Mutating a nanobody against a Thermoflexus toxin-antitoxin protein

A phenylalanine on a strand near the N-terminus is the only aromatic residue in this site, which is otherwise largely helical and mixes aliphatic and charged side chains. The target is the cytotoxic translational repressor of a Thermoflexus toxin-antitoxin stability system, possibly just one domain of it.

Target sequence: MLTIRFSRKALKDLERLPTKHRQQILEHIALLAEEANPRLTKIRHDRGLLLSHRAGEYRLYVQRGRGLLQILGIRKRNDAYR

Starting nanobody: EVQLQASGGGLVQPGGSLRLSCAASGITVSKYTMSWYRQAPGKQREVVATISSRGTKMYQDSVEGRFTISRDMAKNTVYLQMNSLKPEDTAVYFCNANNGKNPDDNYWGQGTQVTVSS

Backbone model:
Amino acid sequence: MLTIRFSRKALKDLERLPTKHRQQILEHIALLAEEANPRLTKIRHDRGLLLSHRAGEYRLYVQRGRGLLQILGIRKRNDAYR
Amino acid sequence: EVQLQASGGGLVQPGGSLRLSCAASGITVSKYTMSWYRQAPGKQREVVATISSRGTKMYQDSVEGRFTISRDMAKNTVYLQMNSLKPEDTAVYFCNANNGKNPDDNYWGQGTQVTVSS
């Protein structure tokens, strides 16, 4: 079970969401931290491994470390850069 | 009727400790995602710590390692142990209970003031 930590940016992203979606995101993060083999998609590795996870309408951007899962950002899936 | 009674705030010197309590009635805390939020003057309310219904603990990075969220099933109460307090922790702290399956199952307690000052 990983310890979860939110960056300042992720906190701002979280607080901008409608209350219902914020709550759904928090539940997804809790489940992600409990999974032995979480579904994480590699995005980038030039500054360490940057991963994403699909949470309903949103995508979570995360980094893993020593017993820690850092939540770096939350984006609505339609807002992803093309 | 759902009630969340937050208590344990106060005035403390930097480096000190406080323990906040959120006593719940009308819900069972183990069936909810329980969170502590805080709001400093002129700032938006922000999540500080969360414990999921499954017991997973989550923290804002500025408090990780200093704050510990926990719950007591027998007392139906959620706690926030705050150690190594800093002036930037000064805020009104709020308890929240949320059931992500039912959007109407979202409850807030009244705030308790925490002041960290020399």

The structures are computed, so every effect on binding is a prediction, not a measurement. Numbering runs sequentially along each chain, without an antibody scheme. Mutations are always in the nanobody, and each candidate is compared with the parent, the best design so far.

Candidate 1. T33S in CDR1 comes with M58I in CDR2. The starting design has no reliable placement on the target, so neither old residue has assignable contacts. Computed binding goes down. The placement stays uncertain, and the two effects cannot be separated.

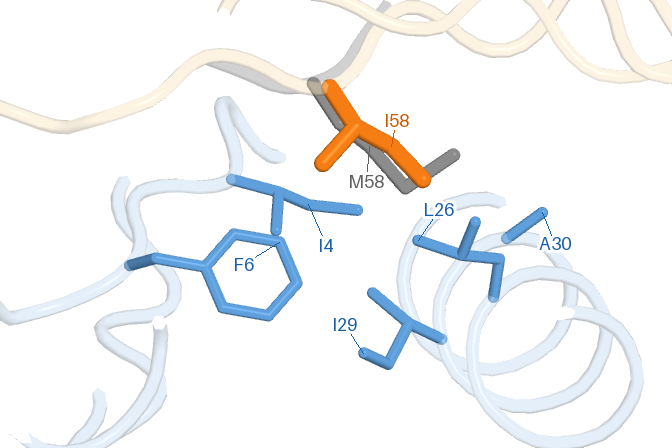
M58I near target Ile4, Phe6 and Leu26, with the old side chain gray, the new one orange and target residues blue. In every panel, a dashed line is a polar contact in that particular model; the discussion ignores those that don't recur across predictions.

Candidate 2. T56S removes a methyl group from a CDR2 threonine whose partners are unknown. Predicted affinity is lower. Losing the branched side chain may matter, but there is no trustworthy interface to check this against.

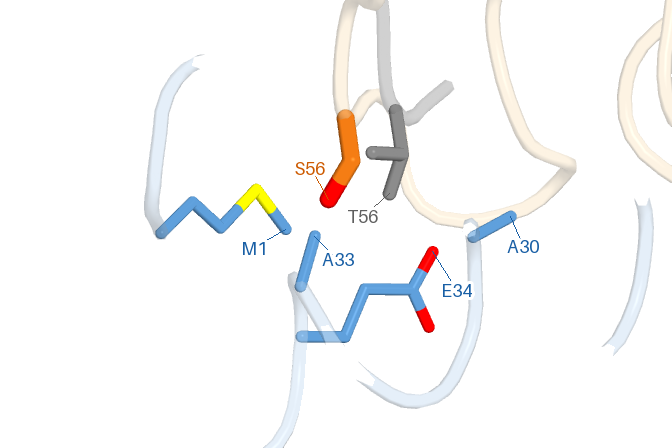
T56S with target Met1, Ala30, Ala33 and Glu34.

Candidate 3. M58W replaces the flexible methionine, still without defined contacts, with a large, rigid ring system. Down goes computed binding, and the pose remains unsettled. Tryptophan may be too bulky, though that is a guess from shape alone.

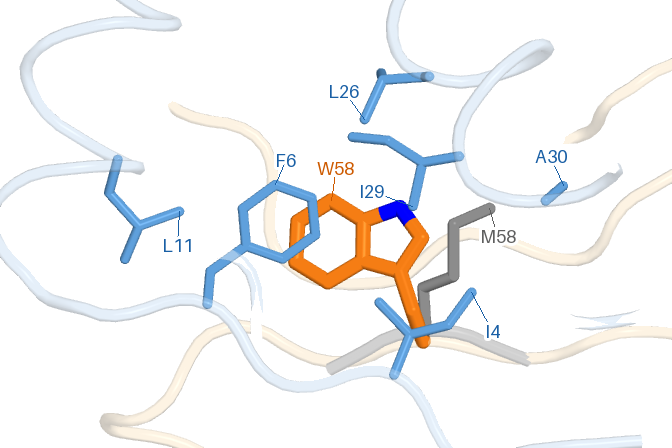
M58W among target Ile4, Phe6, Leu11, Leu26 and Ile29.

Candidate 4. K31T removes a positive charge from CDR1, where no contacts can yet be assigned. Predicted affinity is essentially unchanged. The nanobody still lacks a dependable pose, so the starting design remains the parent.

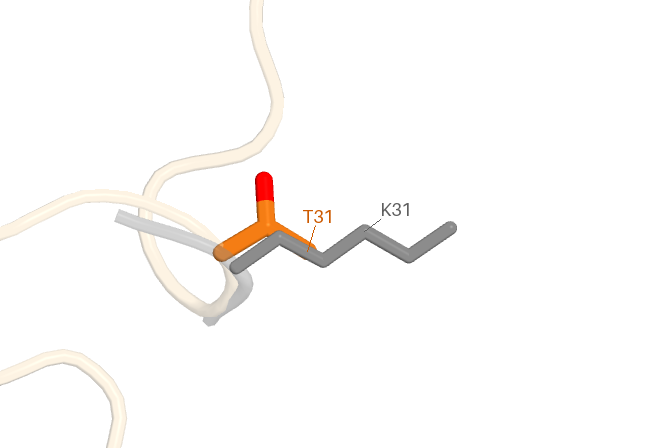
K31T, with no target residue near enough to draw.

Candidate 5. N98I and G100A add nonpolar carbon to CDR3, replacing residues with no established partners. Computed binding goes up sharply. A credible complex appears, with Ile98 against target Gln23 and Ala100 grazing Gln23 and Glu27. Isoleucine may cover the glutamine's methylenes while alanine restrains the loop, but neither can take the credit alone. Both carry forward.

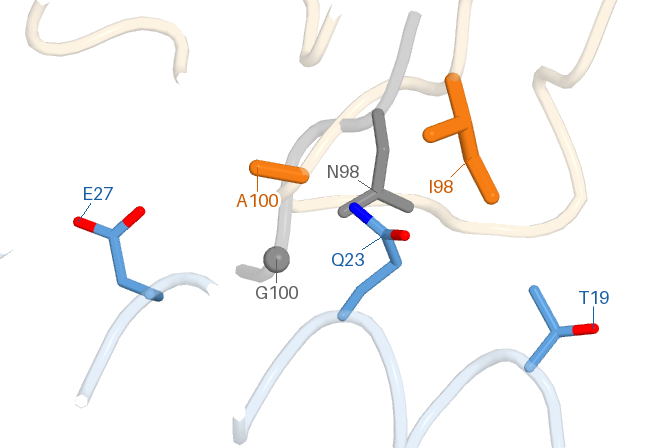
N98I and G100A facing target Thr19, Gln23 and Glu27.

Candidate 6. T56V swaps a hydroxyl for a methyl on the CDR2 residue that now rests against target Ala30. Predicted affinity is higher. Val56 keeps that contact and adds target Met1 and Ala33, so a small, branched hydrophobe probably suits this nonpolar patch. The valine joins the parent.

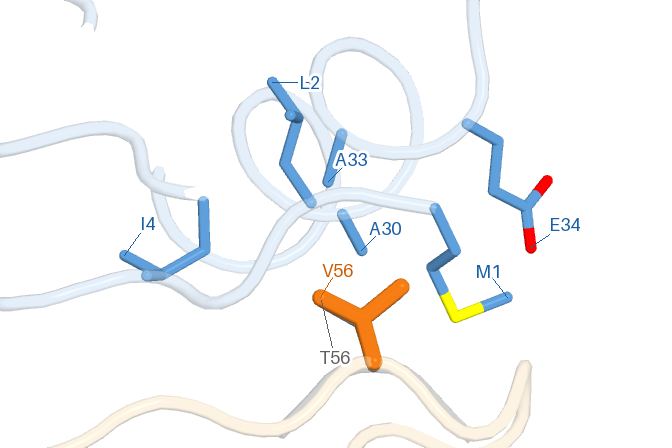
T56V near target Met1, Ala30 and Ala33.

Candidate 7. S52I enlarges a CDR2 serine that only brushes target Ala30. Computed binding goes up, making this the new parent. Ile52 lies against target Leu26, plausibly burying more hydrophobic surface. The surroundings shift too: nanobody Thr33 gains packing and a hydrogen bond with target Gln23, while Arg54 loses packing with target Leu31 and Glu34, and Val56 leaves Ala33. Framework Arg38 also comes near the like charge of target Arg8.

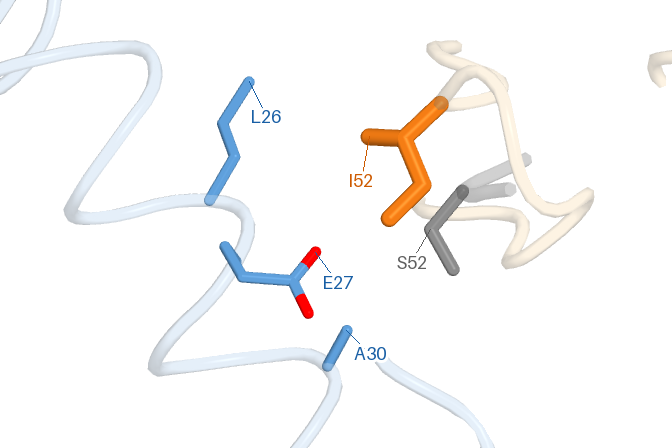
S52I beside target Leu26, Glu27 and Ala30.

Candidate 8. R54L is paired with A100Y. In the parent, CDR2 Arg54 forms salt bridges with target Glu27 and Glu34, and Ala100 sits against target Gln23. Predicted affinity is far lower, and the model no longer places the nanobody reliably. Leucine cannot pair with the glutamates and tyrosine may crowd the helix; either or both could be responsible.

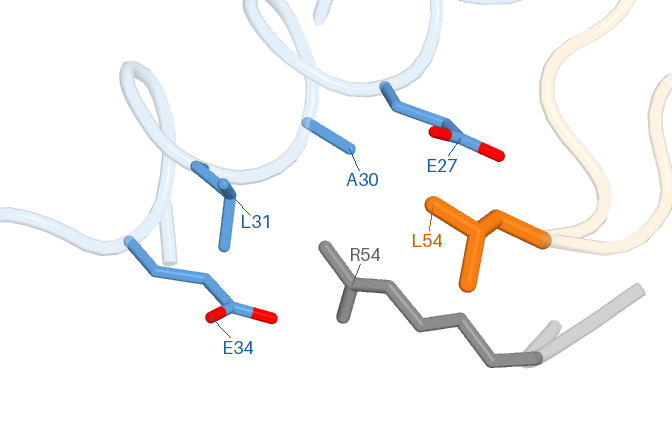
R54L with target Glu27, Ala30, Leu31 and Glu34.

Candidate 9. Y59F removes the hydroxyl from a CDR2 tyrosine whose backbone hydrogen-bonds to that of target Ile4 and Phe6. Computed binding holds steady. Phe59 makes the same bonds, which suggests that this strand-like pairing has no need of the hydroxyl. The parent keeps tyrosine.

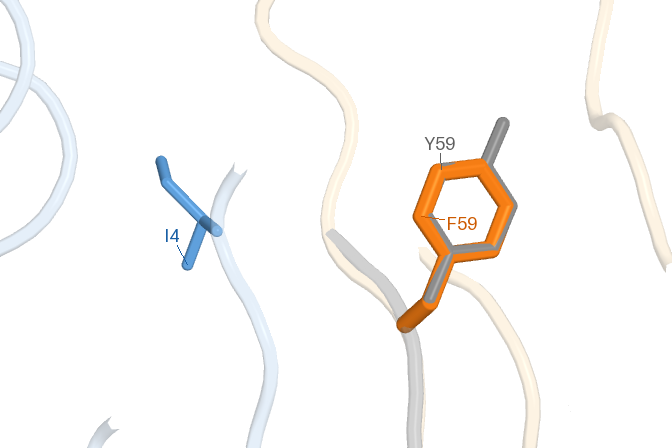
Y59F next to target Ile4.

Candidate 10. V56T restores threonine where valine contacts target Met1 and Ala30, and P103G removes a CDR3 proline lying against target Thr19 and Lys20. Predicted affinity stays about level. Thr56 keeps both contacts, and Gly103 hydrogen-bonds to Thr19 through its backbone. Nanobody Asp61 gains a salt bridge with target Arg5 but loses packing with Phe6, and Thr33 loses packing with Gln23. The new polar contacts may offset the losses, or valine's advantage may be smaller in this background. Neither mutation is kept.

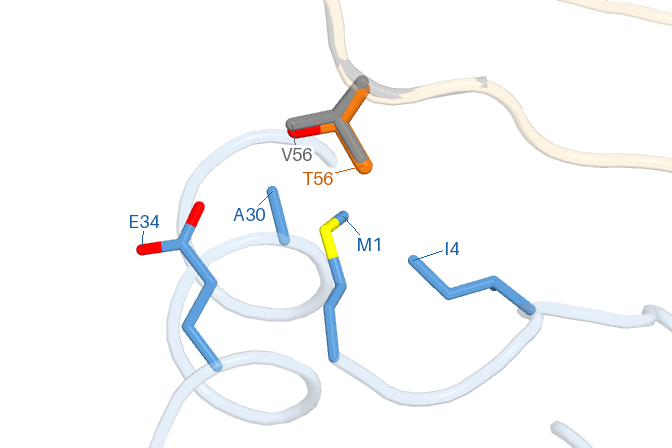
V56T with target Met1, Ile4, Ala30 and Glu34.

Candidate 11. A100S adds a hydroxyl to the alanine that meets target Gln23. There is no real change in computed binding. Ser100 touches the glutamine only lightly, so close packing here seems dispensable. Alanine stays.

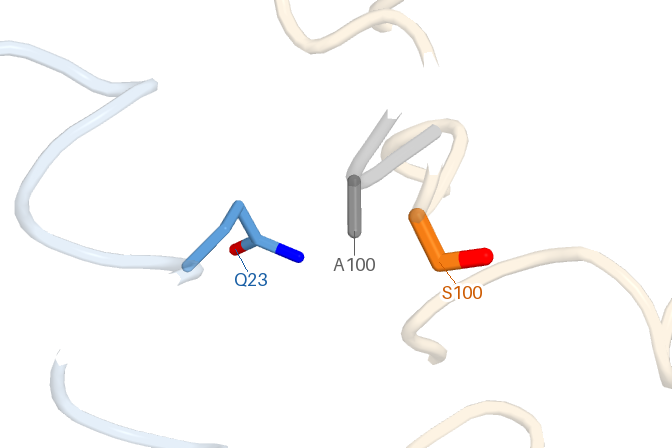
A100S beside target Gln23.

Candidate 12. R54K alters the arginine that bridges target Glu27 and Glu34, while P103V replaces the proline against target Thr19 and Lys20. Predicted affinity matches the parent's closely, and the parent stands. Lys54 retains only the Glu34 salt bridge, and Val103 keeps the proline's partners. A positive charge reaching one glutamate may be enough.

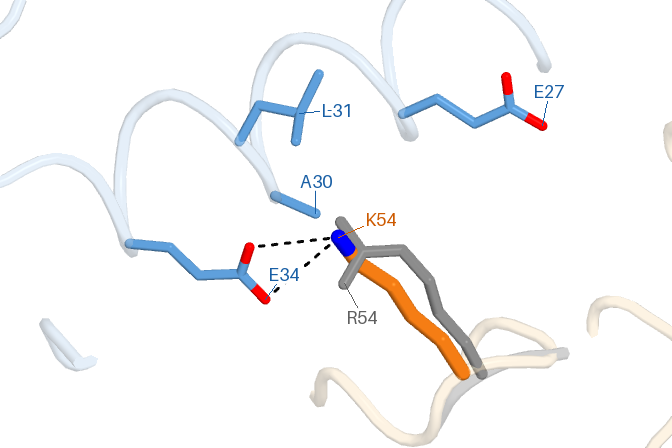
R54K near target Glu27 and Glu34.

Candidate 13. N106G strips the side chain from a CDR3 asparagine that just reaches target Thr19. Computed binding hardly moves. Gly106 has no lasting target contact, while nanobody Pro103 picks up target Gln23. The asparagine probably contributes little, and the mutation is not adopted.

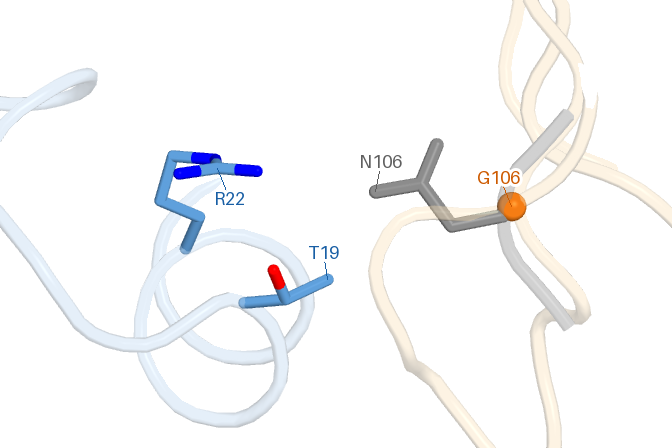
N106G with target Thr19 and Arg22.

Candidate 14. K101S shortens and neutralizes a CDR3 lysine that has no consistent target partner. Predicted affinity is much the same. Ser101 finds no partner either, as expected for a position outside the interface, and lysine is retained.

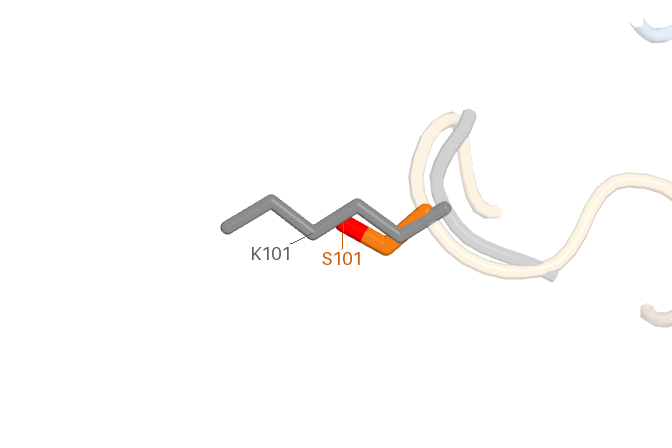
K101S, with no target residue within drawing range.

Candidate 15. T50D puts an acid where CDR2 threonine skims target Leu26, and P103R puts a base where proline meets target Thr19 and Lys20. Computed binding goes down steeply, leaving no dependable pose. Aspartate may be costly to bury beside leucine, and arginine may repel Lys20, but the pair does not reveal which matters.

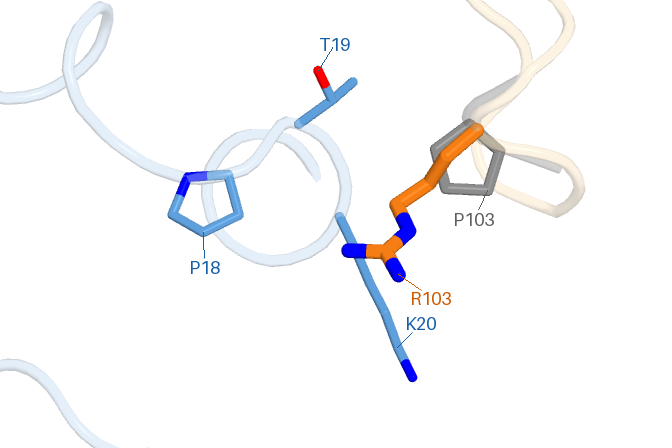
P103R laid onto the parent's pose, near target Pro18, Thr19 and Lys20.

Candidate 16. K57Y places an aromatic ring in CDR2, where lysine makes only glancing contact with target Ile4. Predicted affinity is much lower, and the placement becomes uncertain. That faint contact does not explain the loss, though tyrosine might disturb the neighboring segment that pairs with the target's strand.

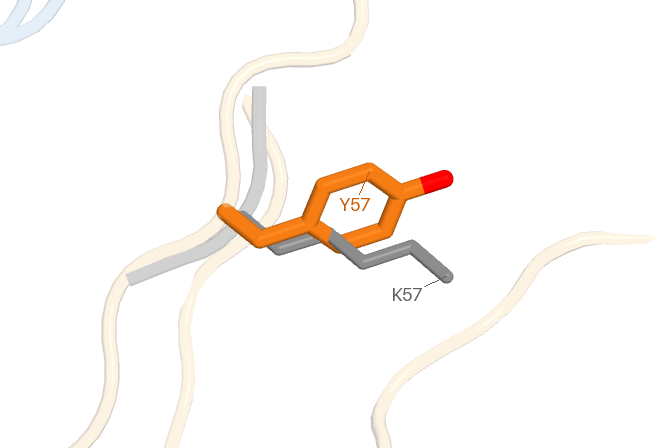
K57Y laid onto the parent's pose, with no target residue close enough to show.

The best design overall is candidate 7, carrying S52I, T56V, N98I and G100A. Its predicted affinity is far higher than the start's, and its interface is modeled with confidence.

Final nanobody: EVQLQASGGGLVQPGGSLRLSCAASGITVSKYTMSWYRQAPGKQREVVATIISRGVKMYQDSVEGRFTISRDMAKNTVYLQMNSLKPEDTAVYFCNAINAKNPDDNYWGQGTQVTVSS

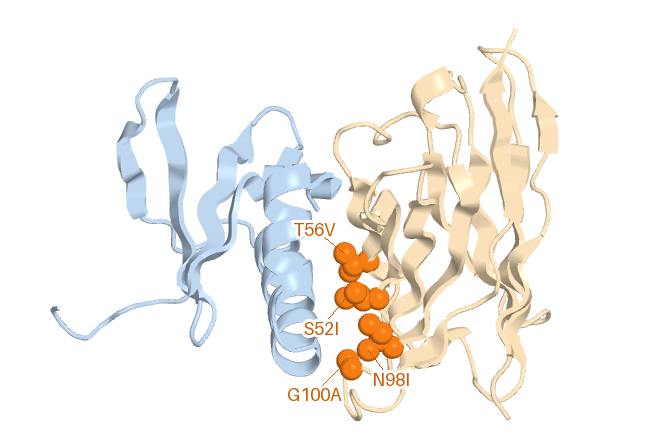
The final complex, with the target pale blue, the nanobody pale orange and the mutated side chains as orange spheres.

The predictions favor a binder that covers the target's nonpolar strand and helix surface with medium-sized aliphatic side chains. Nanobody Met58 contacts target Ile4, Phe6, Leu26, Ile29 and Ala30, flanked by Ile52 against Leu26 and Val56 against Met1 and Ala30. Further along the helix, target Gln23 takes a hydrogen bond from nanobody Thr33 and packing from Ile98 and Ala100. Position 100 also accepts serine, and 103 tolerated glycine or valine in paired mutations.

The modeled interface also relies on backbone pairing between nanobody residues 59 and 61 and the target's strand, with either tyrosine or phenylalanine at 59. Charges are matched around the edge: arginine or lysine at 54 faces the target's helix glutamates, while framework Glu46 and Glu64 meet target Arg8 and Arg5. Those framework pairs were never mutated, so their worth is untested.

The predictions argue against tyrosine at 57 and, on weaker evidence from before a pose emerged, against serine at 56, tryptophan at 58 and T33S with M58I. They also disfavor losing the charge at 54 while enlarging 100, and combining aspartate at 50 with arginine at 103, although those changes were only tried as pairs.